The target is a DUF4280 domain-containing protein from Bacteroidota, and the sequence used here may be a single domain of it. The site is formed almost entirely by loops, which a 63-residue minibinder meets with its own strands and loops. Computation, rather than experiment, underlies every structure and binding outcome described here.

Target sequence: MPKCVCNGAKLKCSFGTGPKSMVVLPISRTTTQMAKPLANQLDMIPFLNIPAFGQCKSPANPMNWKMAGPVPVFVPSSCIPVPVMPWSPVATKTKIGKQPALLETSKTMCVWAGSIQVDDPGTEKIEIK

Starting binder: GKRIILQTVDKDGNVTYKEITEEEADKYDFDEIEVRDDDGDPIIVKINADDDDGIIIAIIIIN

Backbone model:
């Protein structure tokens, strides 16, 4: 069974330069003693829930193209994450707030064609951490 | 300059992004949160904590 995802989980983008931390706030959510609130399907706010992934290597990102005279040159720019859909798949029976819980198998997509997915859900033994 | 982007998600899961003015942003009552980009520079995020009806509104301020 796939694990739930918590505050401090690591996310990755297929066009990013490395995993980065997800921030999940305890707004309208049950928290643990470790203050590790769980993520839900709509936790996809740029720079908060879905971090910048370093530099963006996507050829679909127009910011990555510079002109050297008439010649276009590919130069990676800093990541600006723009998720375009709610996370999927999500839990079928477990809700965090009013939305289904995020799973370690959940993915979304960036407008620049990057696949954003969970690298480390951050949830091993929640009662201890 | 300063850019203010409004994210909305409707009940069908449609995500939209709209650039808004400071005047438009001021009519929302948000919780303010400072996050850091990859270079360590601050980005201000304002979040609507009320998720009634499944609509989430966030304002992302990009300097």
């Amino acid at each position: 069974m796939p694990k739930c995802v918590c505050n401090g989980a690591k996310l990755k983008c297929s066009f990013g330069t490395g995993p980065k931390s997800m921030v999940v706030l305890p707004i309208s959510r049950t928290t643990t003693q470790m203050a590790k609130p769980l993520a839900n399907q709509l936790d996809m706010i740029p720079f908060l829930n879905i971090p910048a992934f370093g530099q963006c290597k996507s050829p679909a990102n127009p910011m990555n193209w510079k002109m050297a005279g008439p010649v276009p040159v590919f130069v990676p720019s800093s990541c600006i994450p723009v998720p375009v859909m709610p996370w999927s798949p999500v839990a079928t029976k477990t809700k965090i707030g009013k939305q289904p819980a995020l799973l370690e198998t959940s993915k979304t997509m960036c407008v620049w064609a990057g696949s954003i997915q969970v690298d480390d859900p951050g949830t091993e033994k929640i009662e201890i951490k | 300059g300063k850019r203010i982007i409004l994210q909305t998600v409707d009940k069908d899961g449609n995500v939209t992004y709209k650039e808004i003015t400071e005047e438009e942003a001021d009519k929302y009552d948000f919780d303010e949160i400072e996050v850091r980009d990859d270079d360590g520079d601050p980005i201000i995020v304002k979040i609507n904590a009320d998720d009634d009806d499944g609509i989430i509104i966030a304002i992302i301020i990009i300097n």

The site includes the target's loop residues Leu42 to Leu48 and Val82 to Pro86, along with Ser28, Gly54 and Lys98. Each step makes one substitution in the reference, meaning the best design so far, which is initially the starting binder.

## Step 1: I43V

For I43V, predicted binding to the target is higher. Valine, in binder strand 4, packs against the target's Phe47 as isoleucine did, while binder Val35 loses contact with target Leu48 and binder Ile47 with target Ile45. These changes do not explain the gain. The variant becomes the reference.

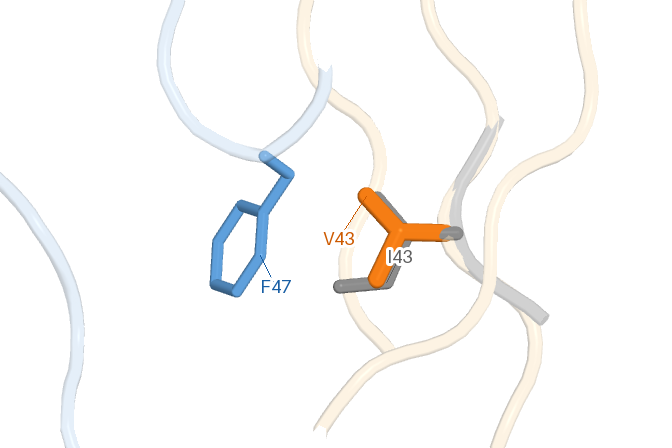
I43V beside the target's Phe47, with the old side chain in gray, the new one in orange and target residues in blue. Dashes in these pictures mark polar contacts in a single prediction; the description keeps to bonds found in a majority of the models.

## Step 2: Y17R

Adding Y17R to the binder should make binding much weaker. Tyr17, in strand 2, lies against the target's Pro46, Val82 and Pro83 and hydrogen-bonds to the Pro83 backbone. With arginine, the complex cannot be modelled with confidence. A flexible, charged chain is probably a poor replacement for a ring on this nonpolar patch.

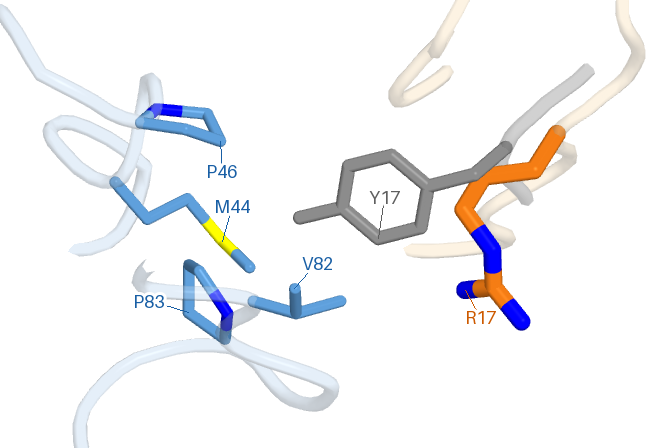
Y17R laid onto the earlier design's pose, with the target's Met44, Pro46, Val82 and Pro83.

## Step 3: V45T

According to the structural model, V45T sharply decreases binding to the target. Binder Val45, in strand 4, packs against target Leu48, whereas threonine only grazes Leu48 and Ile45. Binder Asp37 and Ile60 also lose contact with target Phe47. The two side chains are similar in shape, so the likely cost is a hydroxyl among hydrophobic neighbours.

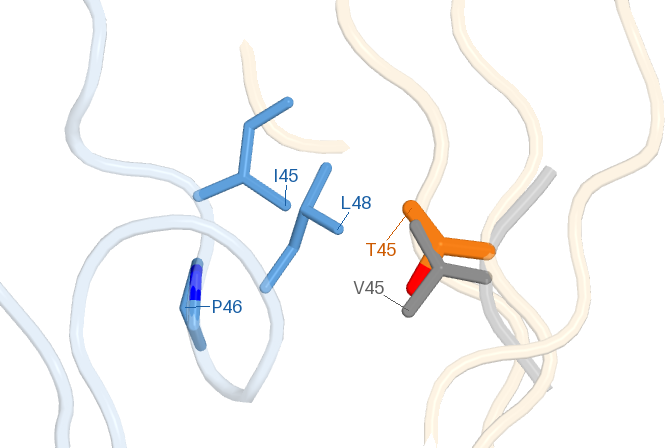
V45T with the target's Ile45, Pro46 and Leu48.

## Step 4: A58L

In the prediction, the A58L variant seems to bind far less strongly than the reference. Ala58, in strand 5, rests against the target's Ile45, and no reliable binding arrangement emerges with leucine. As both residues are nonpolar, a lack of room is the probable cause.

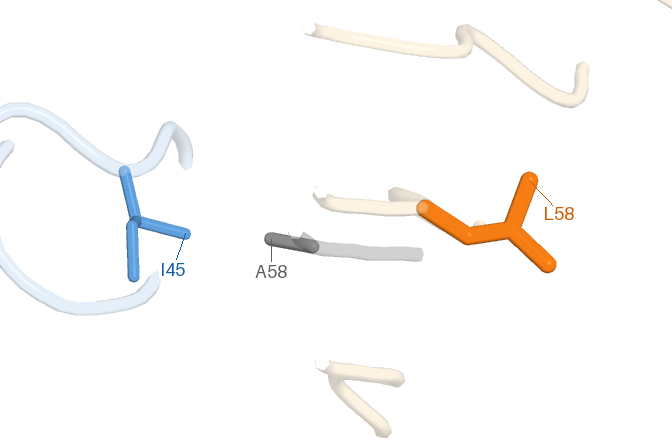
A58L beside the target's Ile45.

## Step 5: Q7M

Engineered into the reference, Q7M tightens predicted binding. Gln7, in strand 1, hydrogen-bonds to the backbone of target Met44. Methionine gives up that bond and packs against Met44, Ile45 and Pro46. Binder Val9 and Ile56 also gain contact with Met44, and Val35 regains target Leu48. Nonpolar packing appears to be worth more here than the hydrogen bond. Q7M joins I43V in the reference.

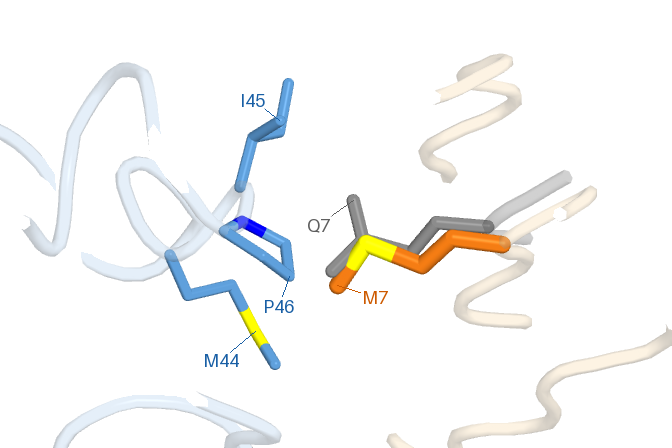
Q7M with the target's Met44, Ile45 and Pro46.

## Step 6: V35L

For V35L, computed binding is steady. Both residues pack from strand 3 against the target's Phe47 and Leu48, although binder Asp37 loses its Phe47 contact in the variant. The position seems to accept a slightly larger aliphatic group without benefit, and Val35 stays.

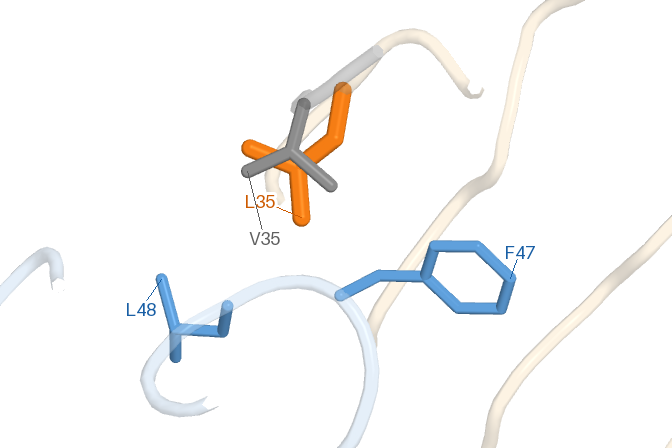
V35L with the target's Phe47 and Leu48.

## Step 7: G54T

Adding G54T is expected to make binding much weaker. The binder's Gly54 sits in a loop and only brushes target Leu42 and Gln99, and threonine finds no consistent partner. The binder shifts on the target, its Asp38 losing a hydrogen bond to the backbone of the target's own Gly54 and its Ile56 losing contact with Met44. Glycine may permit a loop conformation that a β-branched residue resists.

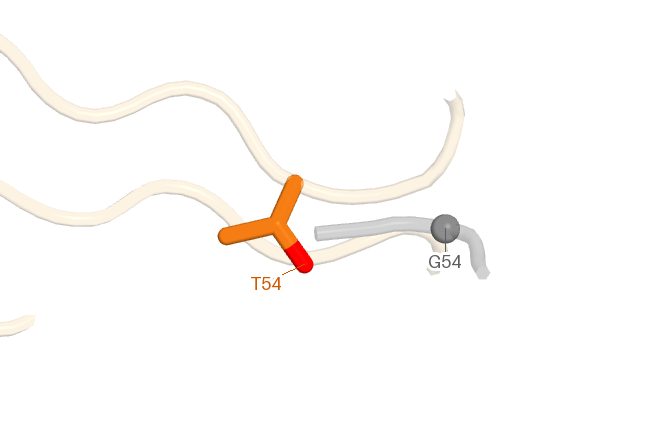
G54T, with the old binder laid onto the new pose and no target residue close enough to be drawn.

## Step 8: D37W

According to the model, D37W decreases binding. Asp37, in strand 3, touches the target's Phe47, and tryptophan keeps that contact while also reaching Ala52. However, neighbouring binder Asp38 loses both its packing and its hydrogen bond with target Gly54, and binder Ile56 loses Met44. The bulky ring may disturb more than it adds.

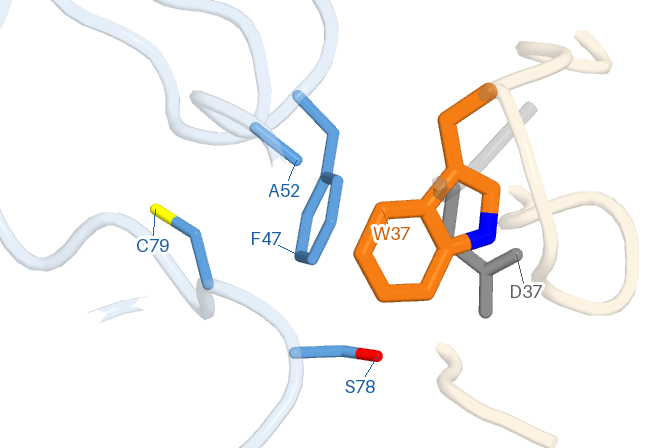
D37W with the target's Phe47, Ala52, Ser78 and Cys79.

## Step 9: I56L

As modelled, the I56L variant seems to bind more strongly than the reference. Ile56, in strand 5, packs against the target's Leu42, Met44 and Ile45, while leucine keeps only Ile45. Its different branching may fit better, but the contacts alone do not account for the improvement. I56L is carried forward with I43V and Q7M.

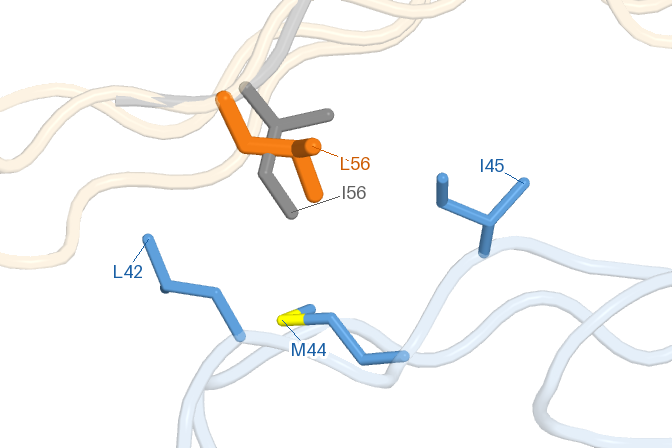
I56L with the target's Leu42, Met44 and Ile45.

## Step 10: V15Y

Introduced into the reference, V15Y greatly loosens predicted binding. Val15, in strand 2, packs against the target's Met44, Val84 and Met85. Tyrosine keeps these, reaches Pro86 and hydrogen-bonds to the Met85 backbone. Elsewhere some contacts form, but binder Met7 loses target Ile45, Val9 loses target Met44, and Asp39 loses its hydrogen bond to target Ser78. The ring perhaps props the adjacent strand away from the target.

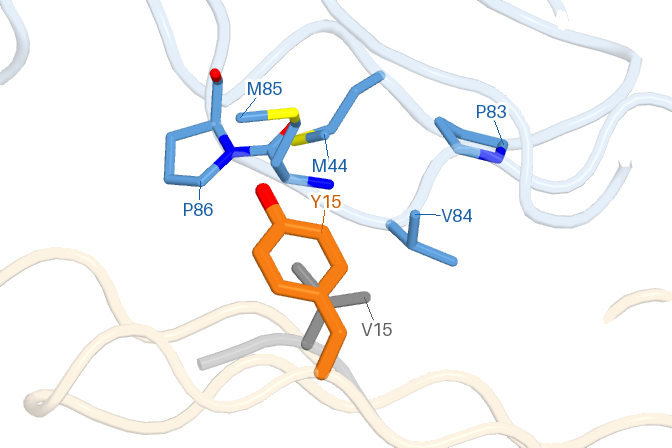
V15Y with the target's Met44, Pro83, Val84, Met85 and Pro86.

## Step 11: A49I

For A49I, predicted binding is essentially unchanged. The backbone of Ala49, in a binder loop, hydrogen-bonds to target Ser28, whereas isoleucine instead packs against target Ile27. Binder Asp51 stops packing against target Lys98 as Asp52 takes up contact with it. These exchanges apparently balance, and Ala49 is kept.

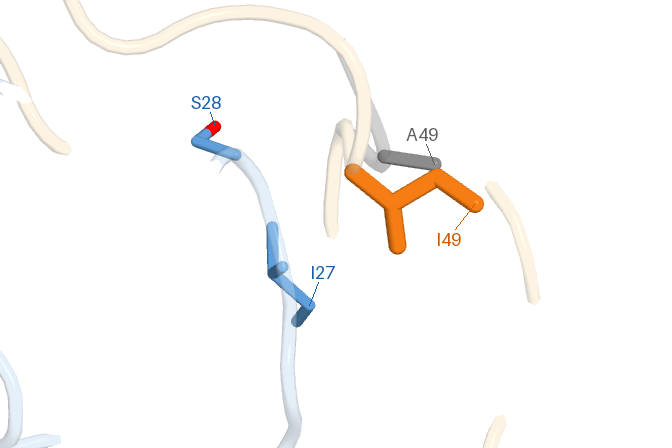
A49I with the target's Ile27 and Ser28.

## Step 12: I33Y

Adding I33Y should make little difference to modelled binding. Ile33, in strand 3, packs against the target's Leu48, while tyrosine contacts its Leu25 and Ile27, and binder Asp51 no longer packs against target Lys98. One nonpolar contact patch seems as good as the other, so the reference is unchanged.

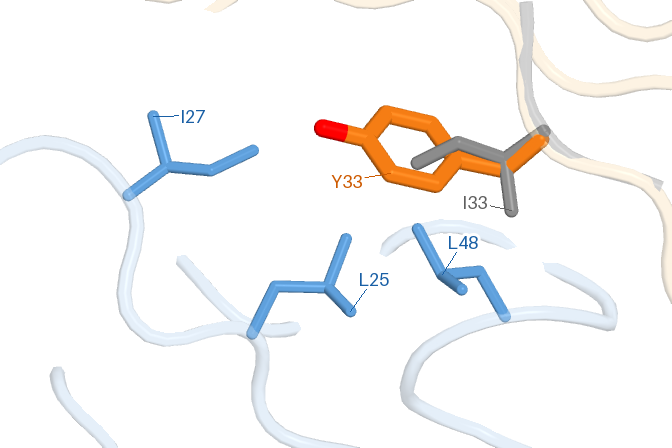
I33Y with the target's Leu25, Ile27 and Leu48.

## Step 13: I62L

According to the structural model, I62L leaves binding largely unaffected. Either isomer packs from strand 5 against the target's Phe47, and the loss of contact between binder Asp38 and target Ala52 has no evident cost. Ile62 remains.

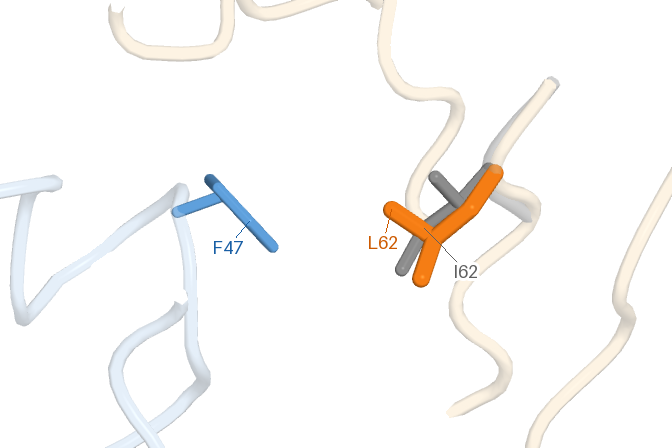
I62L beside the target's Phe47.

## Step 14: V43I

The V43I variant is predicted to bind about as strongly as the reference. Isoleucine, like valine, packs against target Phe47, though binder Ile62 loses contact with that ring. This reverses step 1 without a clear penalty, suggesting that valine's advantage depends on the rest of the binder, which now carries Met7 and Leu56. Val43 is retained.

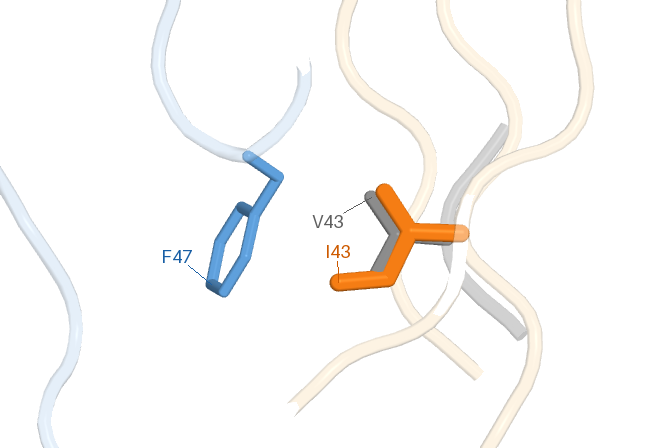
V43I beside the target's Phe47.

## Step 15: A58K

Engineered into the reference, A58K severely loosens computed binding. Alanine's methyl group, which meets target Ile45, gives way to a long, charged chain, and the binder can no longer be placed with confidence. Leucine has the same effect, which points to size as the shared problem.

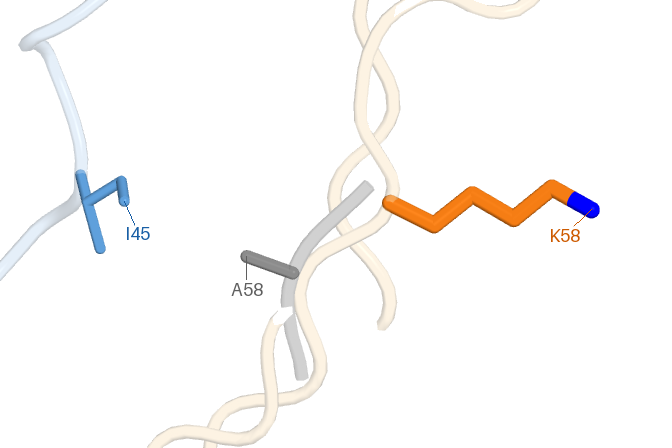
A58K beside the target's Ile45.

## Step 16: Y17M

For Y17M, expected binding is lower. Methionine preserves tyrosine's packing against the target's Pro46, Val82 and Pro83 but lacks its hydrogen bond to the Pro83 backbone. The penalty is smaller than with arginine, suggesting that nonpolar packing does part of the work and that the ring, its hydroxyl or both do the rest.

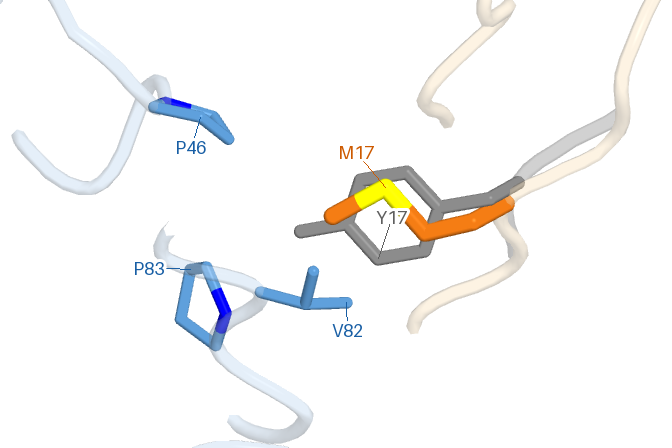
Y17M with the target's Pro46, Val82 and Pro83.

## Step 17: L56S

Adding L56S should make binding weaker in the model. Leucine packs against target Ile45, whereas serine touches Leu42 instead. Binder Met7, Val35 and Asp51 also lose packing with target Met44, Leu48 and Lys98, respectively. Serine is probably too small and polar for a place where isoleucine and leucine both serve.

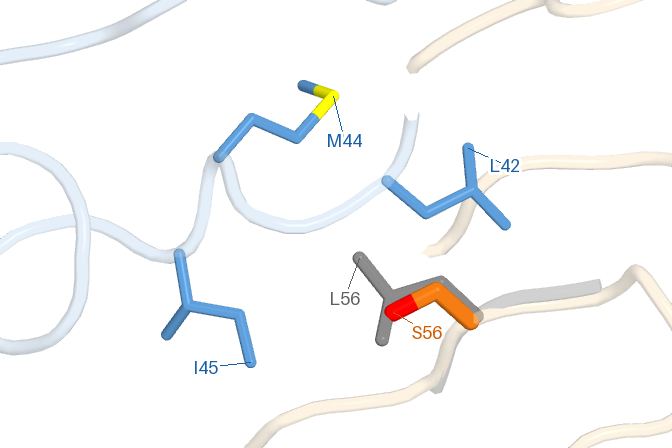
L56S with the target's Leu42, Met44 and Ile45.

## Step 18: M7N

According to the model, M7N greatly decreases binding. Methionine spans the target's Met44, Ile45 and Pro46, and asparagine yields no dependable complex. The short amide presumably can neither supply that packing nor reach the backbone as the original glutamine does.

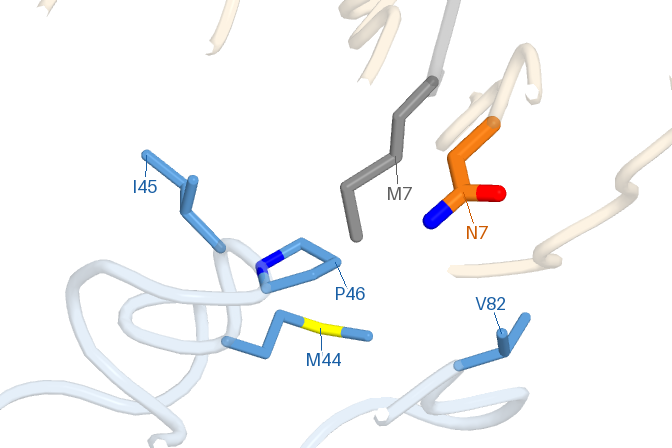
M7N with the target's Met44, Ile45, Pro46 and Val82.

## Step 19: I55V

In the prediction, the I55V variant seems to bind about as strongly as the reference. Both residues, in a binder loop, make only glancing contact with target Leu42, so trimming the side chain probably removes little from the interface. Ile55 stays.

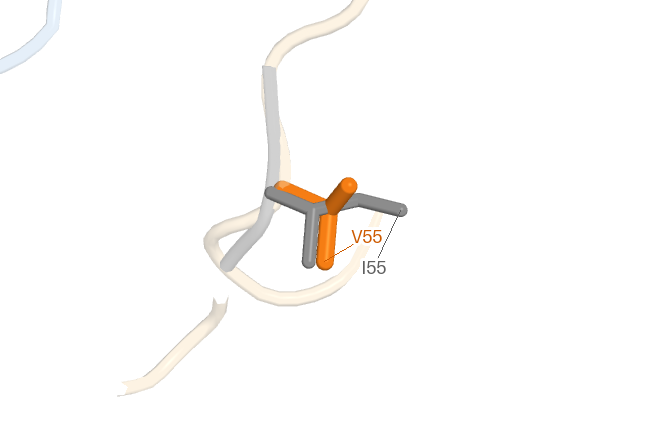
I55V, with no target residue close enough to be drawn.

## What the predictions favor

The best design is the reference established at step 9, carrying I43V, Q7M and I56L. Its interface is modelled with confidence, and its predicted binding is far better than that of the starting binder.

Final binder: GKRIILMTVDKDGNVTYKEITEEEADKYDFDEIEVRDDDGDPVIVKINADDDDGILIAIIIIN

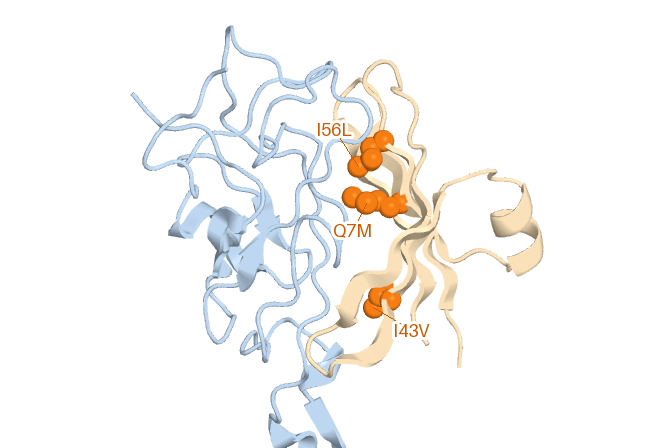
The whole final complex, with the target in pale blue, the binder in pale orange and the side chains that differ from the start as orange spheres.

The predictions favor a closely fitted nonpolar face over the target's Met44 to Leu48. On the binder, this means methionine at position 7, leucine at 56, valine rather than threonine at 45, and a small alanine at 58 against target Ile45. Toward the target's Val82 to Met85, they favor Tyr17, which combines packing with a backbone hydrogen bond, and a compact Val15.

Binder positions 35, 43 and 62, around target Phe47, accept the similar aliphatic residues tried, and positions 33, 49 and 55 also tolerate their substitutions. Polar contacts border this face, from binder Asp38 to the target's Gly54 backbone, Asp39 to Ser78, and Asp51 and Asp53 to Lys98, though none is tested by direct substitution.

The predictions disfavor short polar residues at binder positions 7, 45 and 56, arginine or methionine at 17, added bulk at 15, 37 and 58, and threonine in place of the loop glycine at 54. A larger side chain that touches more of the target can still lower predicted binding, apparently by disturbing the fit of its neighbours.